Client: The target is an ApaG domain-containing protein from Commensalibacter.

Target sequence: MDYQIPPLLFSSITKKDKEQYRDLYEDFFVFKTMSHNVHIAIYPSWLEEYSYPRRNIYSWTYHVCIENHNKTPIYILNKTWNIIKENNQVTTIDTKLVIDDVAKVNPNEVCEYTSCITLNTSSNIVKGHFRITDDTGQILNIDIPSFTLDNPYDFYSVN

Starting minibinder: RRRRSRARFFRLFFKFLEVILKRAIEKADQGDGVEVDFFMKLDDKGQWKFYVIIADLGSGDSTAAIFIFEFN

Modelled complex:
């Protein structure tokens, strides 16, 4: 197959590129963690063209990188997000990610995906985990780095 | 010719994603919000698989769709 991934929605920065430019990336609102030899990086971005603050519609993308530093494959089963909204409401998302061989991340492989999320509050904190399994059948929760979803204009709005 | 097929595929895929995003915004306007996850992977058979998962933030329900594309 000679099709290439569209760069706009799945802009991927390979593990090699990240290592080469790590200091630069640490200046660009990136959230990182490591547990059970799984490295997770999350890059949120405000999505202005799909945000309508006067209607309480706030949209972001976030790009997720999952790097498997184990010696055996891992399989991503689901994600569980707890979204702590500005008004102290908590919304929980539990999304099943068991889709064919897409969920498999081989040793030293990077799985990347992009999410678009629309919320009714302009400042939010996201906490959560991926549930994974391996070839032995054990089940592990891999915590994500806590990250924020903020409307940048709220911070700079003095009008 | 293959470059033309790739360009046409990208245009169709972007239009498909735009429809999904507009529907996600419509659902958010009626509830607690929505999340759309996009995965793309090249399988062992040389087929691109696109996975779209839409999660309703109010109910917690999710729906997944798989789209398989083969270029000749």
């Amino acid at each position: 197959m000679d099709y290439q991934i569209p760069p706009l929605l799945f802009s991927s920065i390979t593990k090699k590129d990240k290592e080469q430019y790590r200091d630069l990336y640490e200046d660009f609102f990136v959230f990182k963690t490591m547990s059970h030899n799984v490295h997770i990086a999350i890059y949120p971005s405000w999505l202005e063209e799909y945000s309508y603050p006067r209607r309480n519609i706030y949209s972001w993308t976030y790009h997720v990188c999952i790097e498997n530093h184990n010696k055996t494959p891992i399989y991503i089963l689901n994600k569980t997000w707890n979204i702590i909204k500005e008004n102290n409401q908590v919304t929980t998302i539990d999304t099943k990610l068991v889709i064919d061989d897409v969920a498999k991340v081989n040793p030293n492989e990077v799985c990347e995906y992009t999410s678009c999320i629309t919320l009714n509050t302009s400042s939010n904190i996201v906490k959560g985990h991926f549930r994974i399994t391996d070839d032995t059948g054990q089940i592990l929760n891999i915590d994500i780095p806590s990250f924020t979803l903020d409307n940048p204009y709220d911070f700079y709005s003095v009008n | 010719r293959r470059r033309r097929s790739r360009a046409r595929f990208f245009r169709l895929f972007f239009k498909f994603l735009e429809v999904i995003l507009k529907r996600a915004i419509e659902k958010a306007d009626q509830g607690d919000g929505v999340e759309v996850d996009f995965f793309m992977k090249l399988d062992d058979k040389g087929q691109w698989k696109f996975y779209v998962i839409i999660a309703d933030l109010g109910s917690g329900d999710s729906t997944a769709a798989i789209f398989i594309f083969e270029f000749n």

The structures and effects on binding here are a prediction model's presumably sensible estimates, not measurements.

What happens with binder mutations Asp37 to Thr in strand 1 and Trp48 to Phe in strand 2?

Consultant: Predicted affinity hardly changes, so the parent sequence stays. Thr37 keeps aspartate's contact with target Tyr113 and hydrogen bond to Ser115 but, being uncharged, loses the salt bridge to Lys79. The smaller Phe48 lets go of target Tyr3.

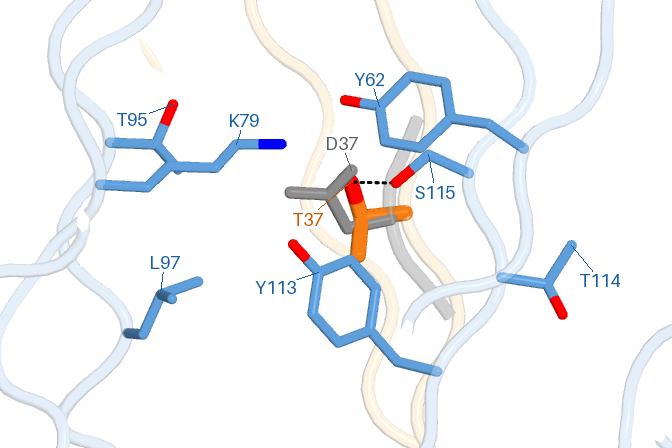
Asp37 to Thr near target Lys79, Tyr113 and Ser115, with the old side chain gray, the new orange and target residues blue. Throughout, dashed lines are the polar contacts of just the one model drawn; the discussion ignores those that don't recur across predictions.

Client: And Ala55 to Leu, in strand 2?

Consultant: The mutant is level by the score and is set aside. Alanine only grazes target Ile93 and Thr95, whereas the longer leucine rests against Ile93. However, the binder shifts, and its Asp37 leaves target Tyr113.

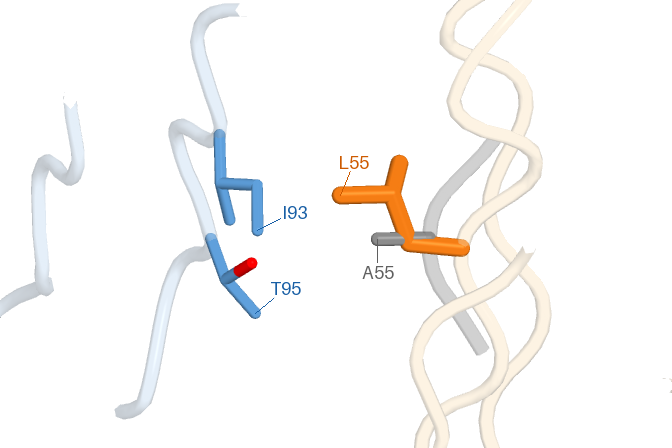
Ala55 to Leu beside target Ile93 and Thr95.

Client: What about Phe14 to Gln, in helix 1?

Consultant: Predicted binding is similar, and the parent sequence stands. The ring's contact with target Leu9 disappears and the binder repositions, suggesting that this hydrophobic contact is dispensable.

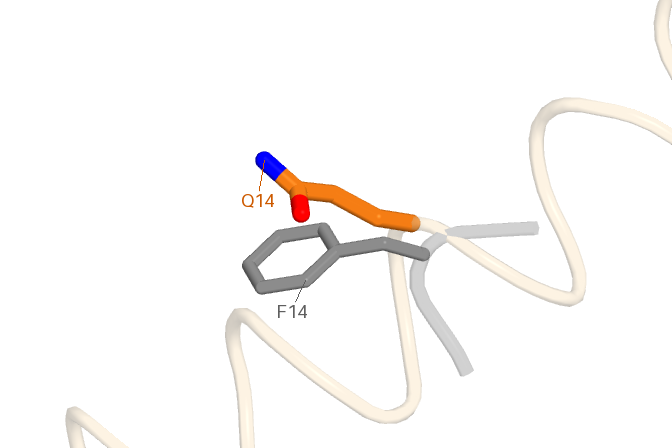
Phe14 to Gln, with the old binder overlaid on the new pose.

Client: Arg6 to Lys, in the same helix?

Consultant: The modelled interaction holds steady, so Arg6 stays. Lysine preserves the charge but gives up arginine's contact with target Tyr3, apparently at little cost.

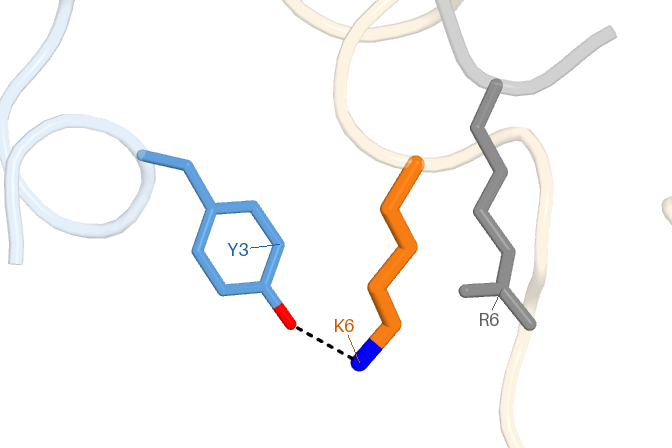
Arg6 to Lys near target Tyr3, with the old binder overlaid on the new pose.

Client: How do Val34 to Tyr and Glu35 to Asn fare in strand 1?

Consultant: They are predicted to boost binding and enter the parent sequence. Position 34 keeps its backbone hydrogen bond with target Thr118. Asn35 retains glutamate's hydrogen bond to target Tyr62 and contacts with Ile93 and Ile117, but loses Ser115 and the Lys79 salt bridge. An uncharged side chain may suit those hydrophobic neighbours better, though either mutation could be responsible.

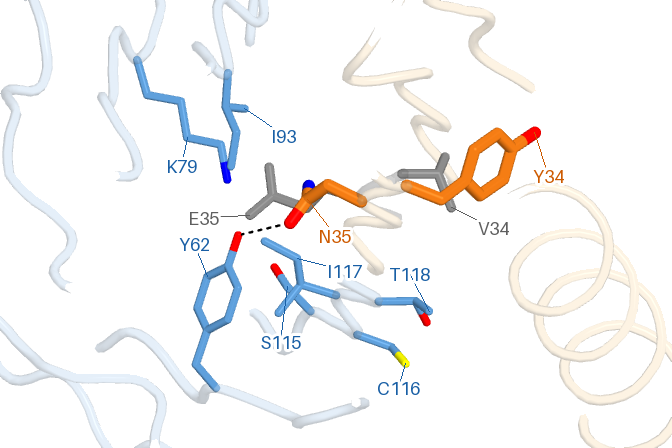
Val34 to Tyr and Glu35 to Asn near target Tyr62, Lys79 and Thr118.

Client: What does Phe14 to Tyr do?

Consultant: It leaves predicted affinity much the same and is not kept. Phe14 now lies against target Pro7, while tyrosine, with its added hydroxyl, finds no lasting partner.

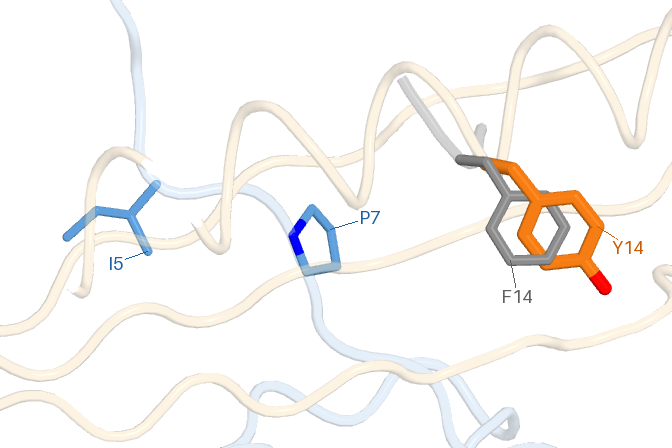
Phe14 to Tyr near target Ile5 and Pro7.

Client: Tyr51 to Arg in strand 2, with Leu57 to Trp in a loop?

Consultant: The modelled interaction gets far weaker, and both are dropped. In the parent sequence, Tyr51 touches target Ile99 and Val102 and hydrogen-bonds to Asp100, while Leu57 nestles against target Thr91, Ile93 and Ile117. The mutant cannot be placed reliably, so blaming either charge or bulk is conjecture.

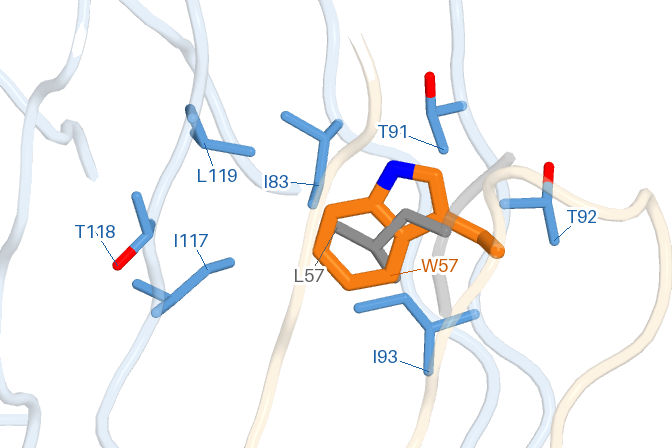
Leu57 to Trp near target Thr91, Ile93 and Ile117.

Client: Phe13 to Ile in helix 1, with Met40 to Val in strand 1?

Consultant: Predicted affinity barely moves, and neither is adopted. Neither side chain at position 13 consistently reaches the target. Met40 touches target Leu8 and Leu9, whereas valine touches Leu9 and Phe10, plausibly an even hydrophobic trade.

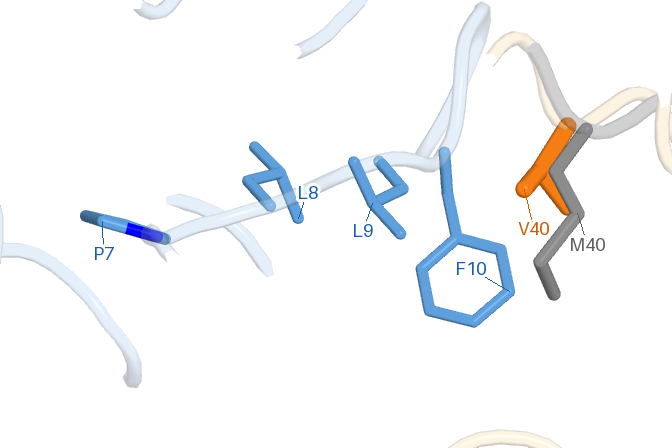
Met40 to Val near target Leu8, Leu9 and Phe10.

Client: And Tyr34 to His with Leu57 to Ile?

Consultant: This mutant is inferior by the score and is discarded. His34 keeps the backbone bond to target Thr118. Ile57 adds target Ile83 and Leu119 to leucine's contacts, while the backbone hydrogen bond to target Thr91 passes from binder position 57 to Gly58. These contacts don't explain the decline.

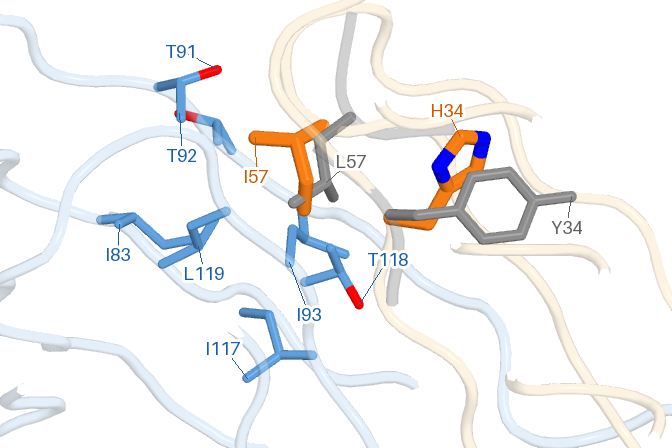
Tyr34 to His and Leu57 to Ile near target Thr91, Ile93 and Thr118.

Client: What about Leu57 to Val?

Consultant: The modelled interaction is about as strong, so leucine stays. Valine keeps target Thr91 and Ile93 and exchanges Ile117 for Leu119. As the binder shifts, its Gly58 hydrogen-bonds to target Thr91 and Thr92, but its Lys49 loses a salt bridge to target Asp100. A smaller aliphatic residue seems tolerable here.

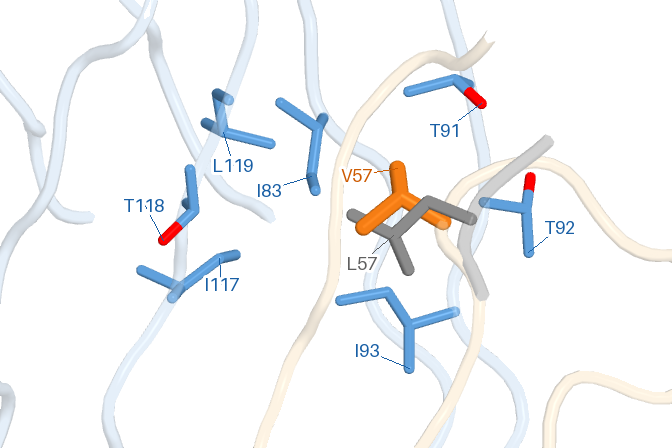
Leu57 to Val near target Thr91, Ile93, Ile117 and Leu119.

Client: Glu18 to Lys, in helix 1?

Consultant: Predicted binding is essentially unaffected, and Glu18 remains. Glutamate just brushes target Tyr50, while lysine leans on target Ile5. Neither forms a salt bridge, which may be why reversing the charge matters little.

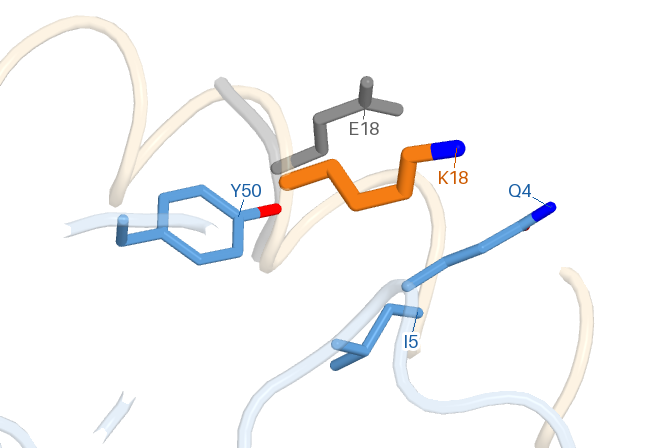
Glu18 to Lys near target Ile5 and Tyr50.

Client: How about Phe14 to Gln together with Ala24 to Leu, both in helix 1?

Consultant: Predicted affinity increases, and both join the parent sequence. Gln14 gives up the ring's contact with target Pro7, the binder moves, and its Phe13 meets target Leu8. Position 24 has no persistent target partner before or after. Since Gln14 alone makes little difference in the starting sequence, leucine may help by adjusting the binder's own packing, but no mutant isolates it.

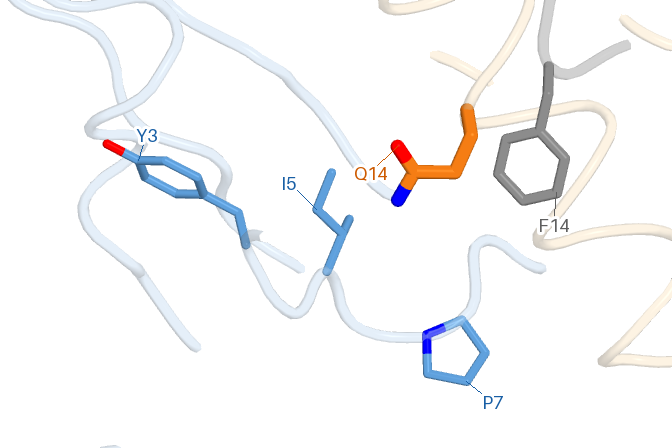
Phe14 to Gln near target Tyr3, Ile5 and Pro7.

Client: Asp37 to Thr, this time with Ala64 to Thr in strand 3?

Consultant: The pair is predicted to impair binding and is left out. Thr37 again keeps target Tyr113 and Ser115 but loses Lys79, while position 64 only skims target Ile99 either way. The binder also shifts, parting its Ala28 from target Ile57 and breaking its Asp29 salt bridge to target Arg55. Because Thr37 is tolerated in the first mutant, these wider losses may matter.

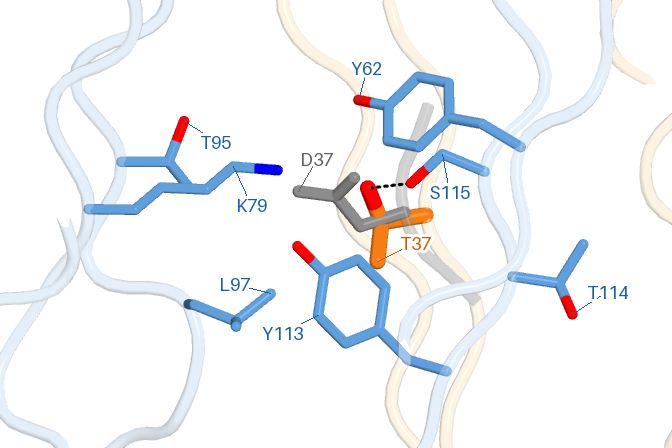
Asp37 to Thr near target Lys79, Tyr113 and Ser115.

Client: What does Gly33 to Asn do, in the loop before strand 1?

Consultant: The modelled interaction gets stronger, making this the parent sequence. Glycine scarcely reaches target Thr118, whereas asparagine hydrogen-bonds to it and lies against both Thr118 and Leu119, probably securing the end of the paired strands. Binder Leu21, Asp29 and Phe38 also gain contacts with target Leu47, Ile57 and Thr114, respectively.

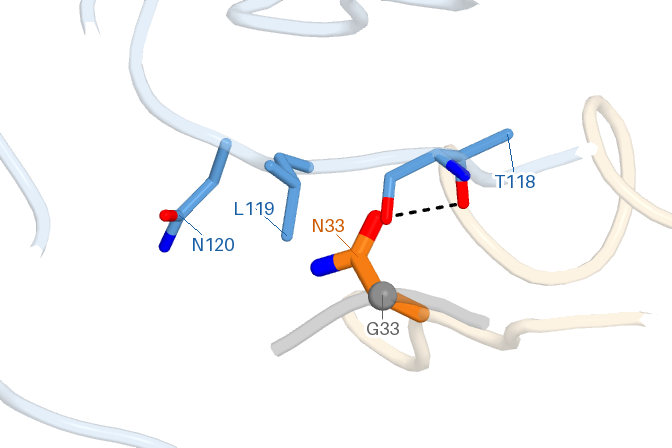
Gly33 to Asn beside target Thr118, Leu119 and Asn120.

Client: Ile25 to Lys in helix 1, with Phe38 to Met in strand 1?

Consultant: Predicted affinity decreases sharply, so neither is kept. Ile25 sits against target Tyr50, Tyr52 and Ile57; lysine abandons that hydrophobic patch and brings its positive charge near target Arg55. Met38 keeps the backbone bond to target Thr114 but loses the ring's packing against Thr114 and Cys116. Binder Asn33 also loses its hold on target Thr118. Either mutation could contribute.

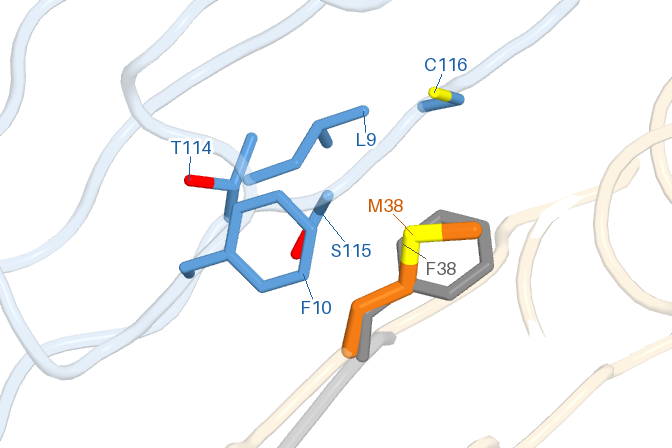
Phe38 to Met near target Phe10, Thr114 and Cys116.

Client: And Asn35 to Leu with Ala64 to Met?

Consultant: The mutant is comparable by the score and is passed over. Leu35 replaces the hydrogen bond to target Tyr62 with packing, keeps Ile117 and loses Ile93. The longer Met64 reaches target Ile99 as binder Ile66 leaves it, so gains and losses may cancel.

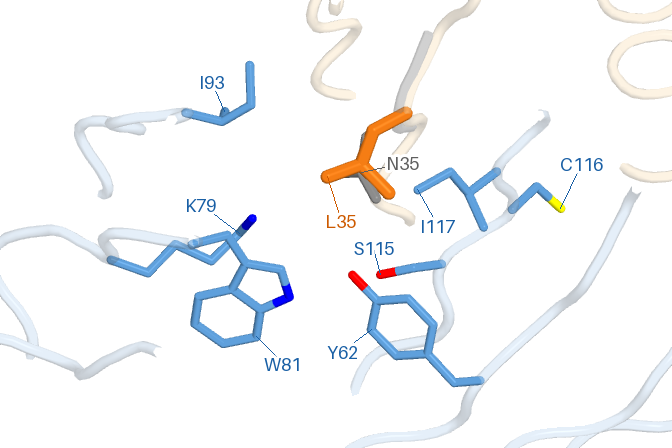
Asn35 to Leu near target Tyr62, Ile93 and Ile117.

Client: What of Asp37 to His with Tyr51 to Lys?

Consultant: They are predicted to diminish binding greatly and are rejected. They remove the acid that pairs with target Lys79 and the ring that engages target Ile99, Asp100 and Val102. No trustworthy arrangement emerges, so the new contacts are unknown. Both mutants with a positive residue at 51 fare badly, which suggests tyrosine matters, although each carries a second mutation.

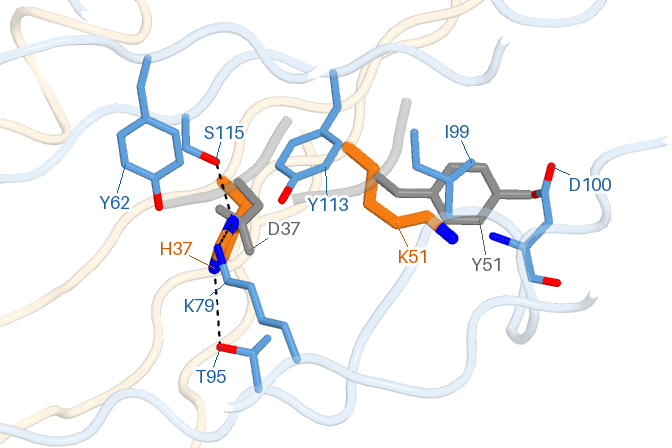
Asp37 to His and Tyr51 to Lys near target Lys79, Ile99 and Asp100.

Client: Asp61 to Glu and Ala64 to Thr, both in strand 3?

Consultant: Little changes in predicted affinity, and the parent sequence stands. Neither acid at 61 holds a target contact, and threonine, like alanine, only grazes target Ile99. Binder Lys49 and Ile66 release target Asp100 and Ile99, apparently without much penalty.

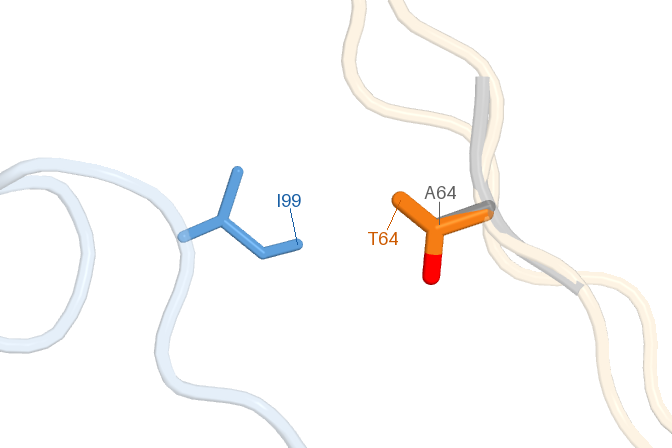
Ala64 to Thr near target Ile99.

Client: And Ile25 to Lys alone?

Consultant: It is far inferior by the score, so isoleucine stays. The contacts with target Tyr50, Tyr52 and Ile57 vanish, as does binder Asn33's hydrogen bond to target Thr118. Lysine thus suffices for a large loss without Met38, probably because a charged group suits this hydrophobic patch poorly.

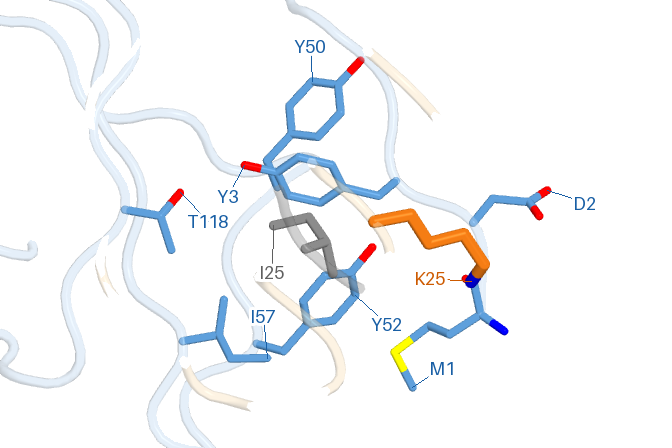
Ile25 to Lys near target Tyr50, Tyr52 and Ile57.

Client: Which design comes out best overall?

Consultant: The one carrying Phe14 to Gln, Ala24 to Leu, Gly33 to Asn, Val34 to Tyr and Glu35 to Asn. It is predicted to bind far better than the start, with a confidently modelled interface.

Final sequence: RRRRSRARFFRLFQKFLEVILKRLIEKADQGDNYNVDFFMKLDDKGQWKFYVIIADLGSGDSTAAIFIFEFN

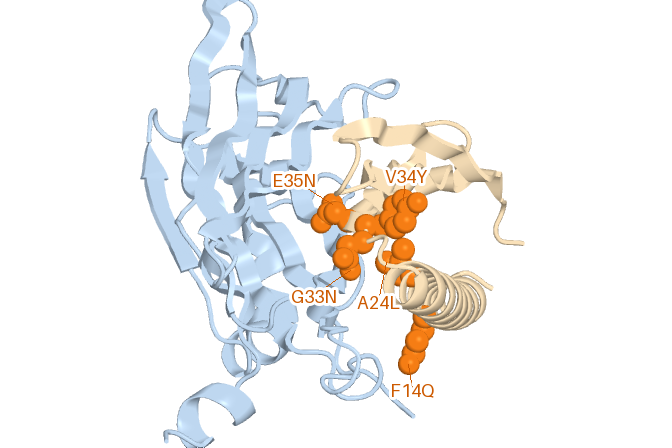
The final complex, with the target pale blue, the binder pale orange and side chains that differ from the start as orange spheres.

Client: What does this target want from a binder?

Consultant: The predictions favor a strand whose backbone at positions 34, 36 and 38 pairs with target Thr118, Cys116 and Thr114. Along it, they favor asparagine at 33 to hydrogen-bond with target Thr118, Tyr34 together with an uncharged residue at 35, and probably aspartate at 37 opposite target Lys79.

Around that strand, they favor a hydrophobic residue at 25 against target Tyr50, Tyr52 and Ile57, probably tyrosine at 51 by target Ile99 and Asp100, and leucine or valine at 57 by target Ile93. Gln14 and Leu24 help as a pair without lasting target contacts, while binder positions 6, 13, 18 and 40 tolerate the changes tried.

The clearest thing to avoid is lysine at 25. Positive charge at 51, tryptophan at 57 and histidine at 34 or 37 are also suspect, though each appears only in double mutants.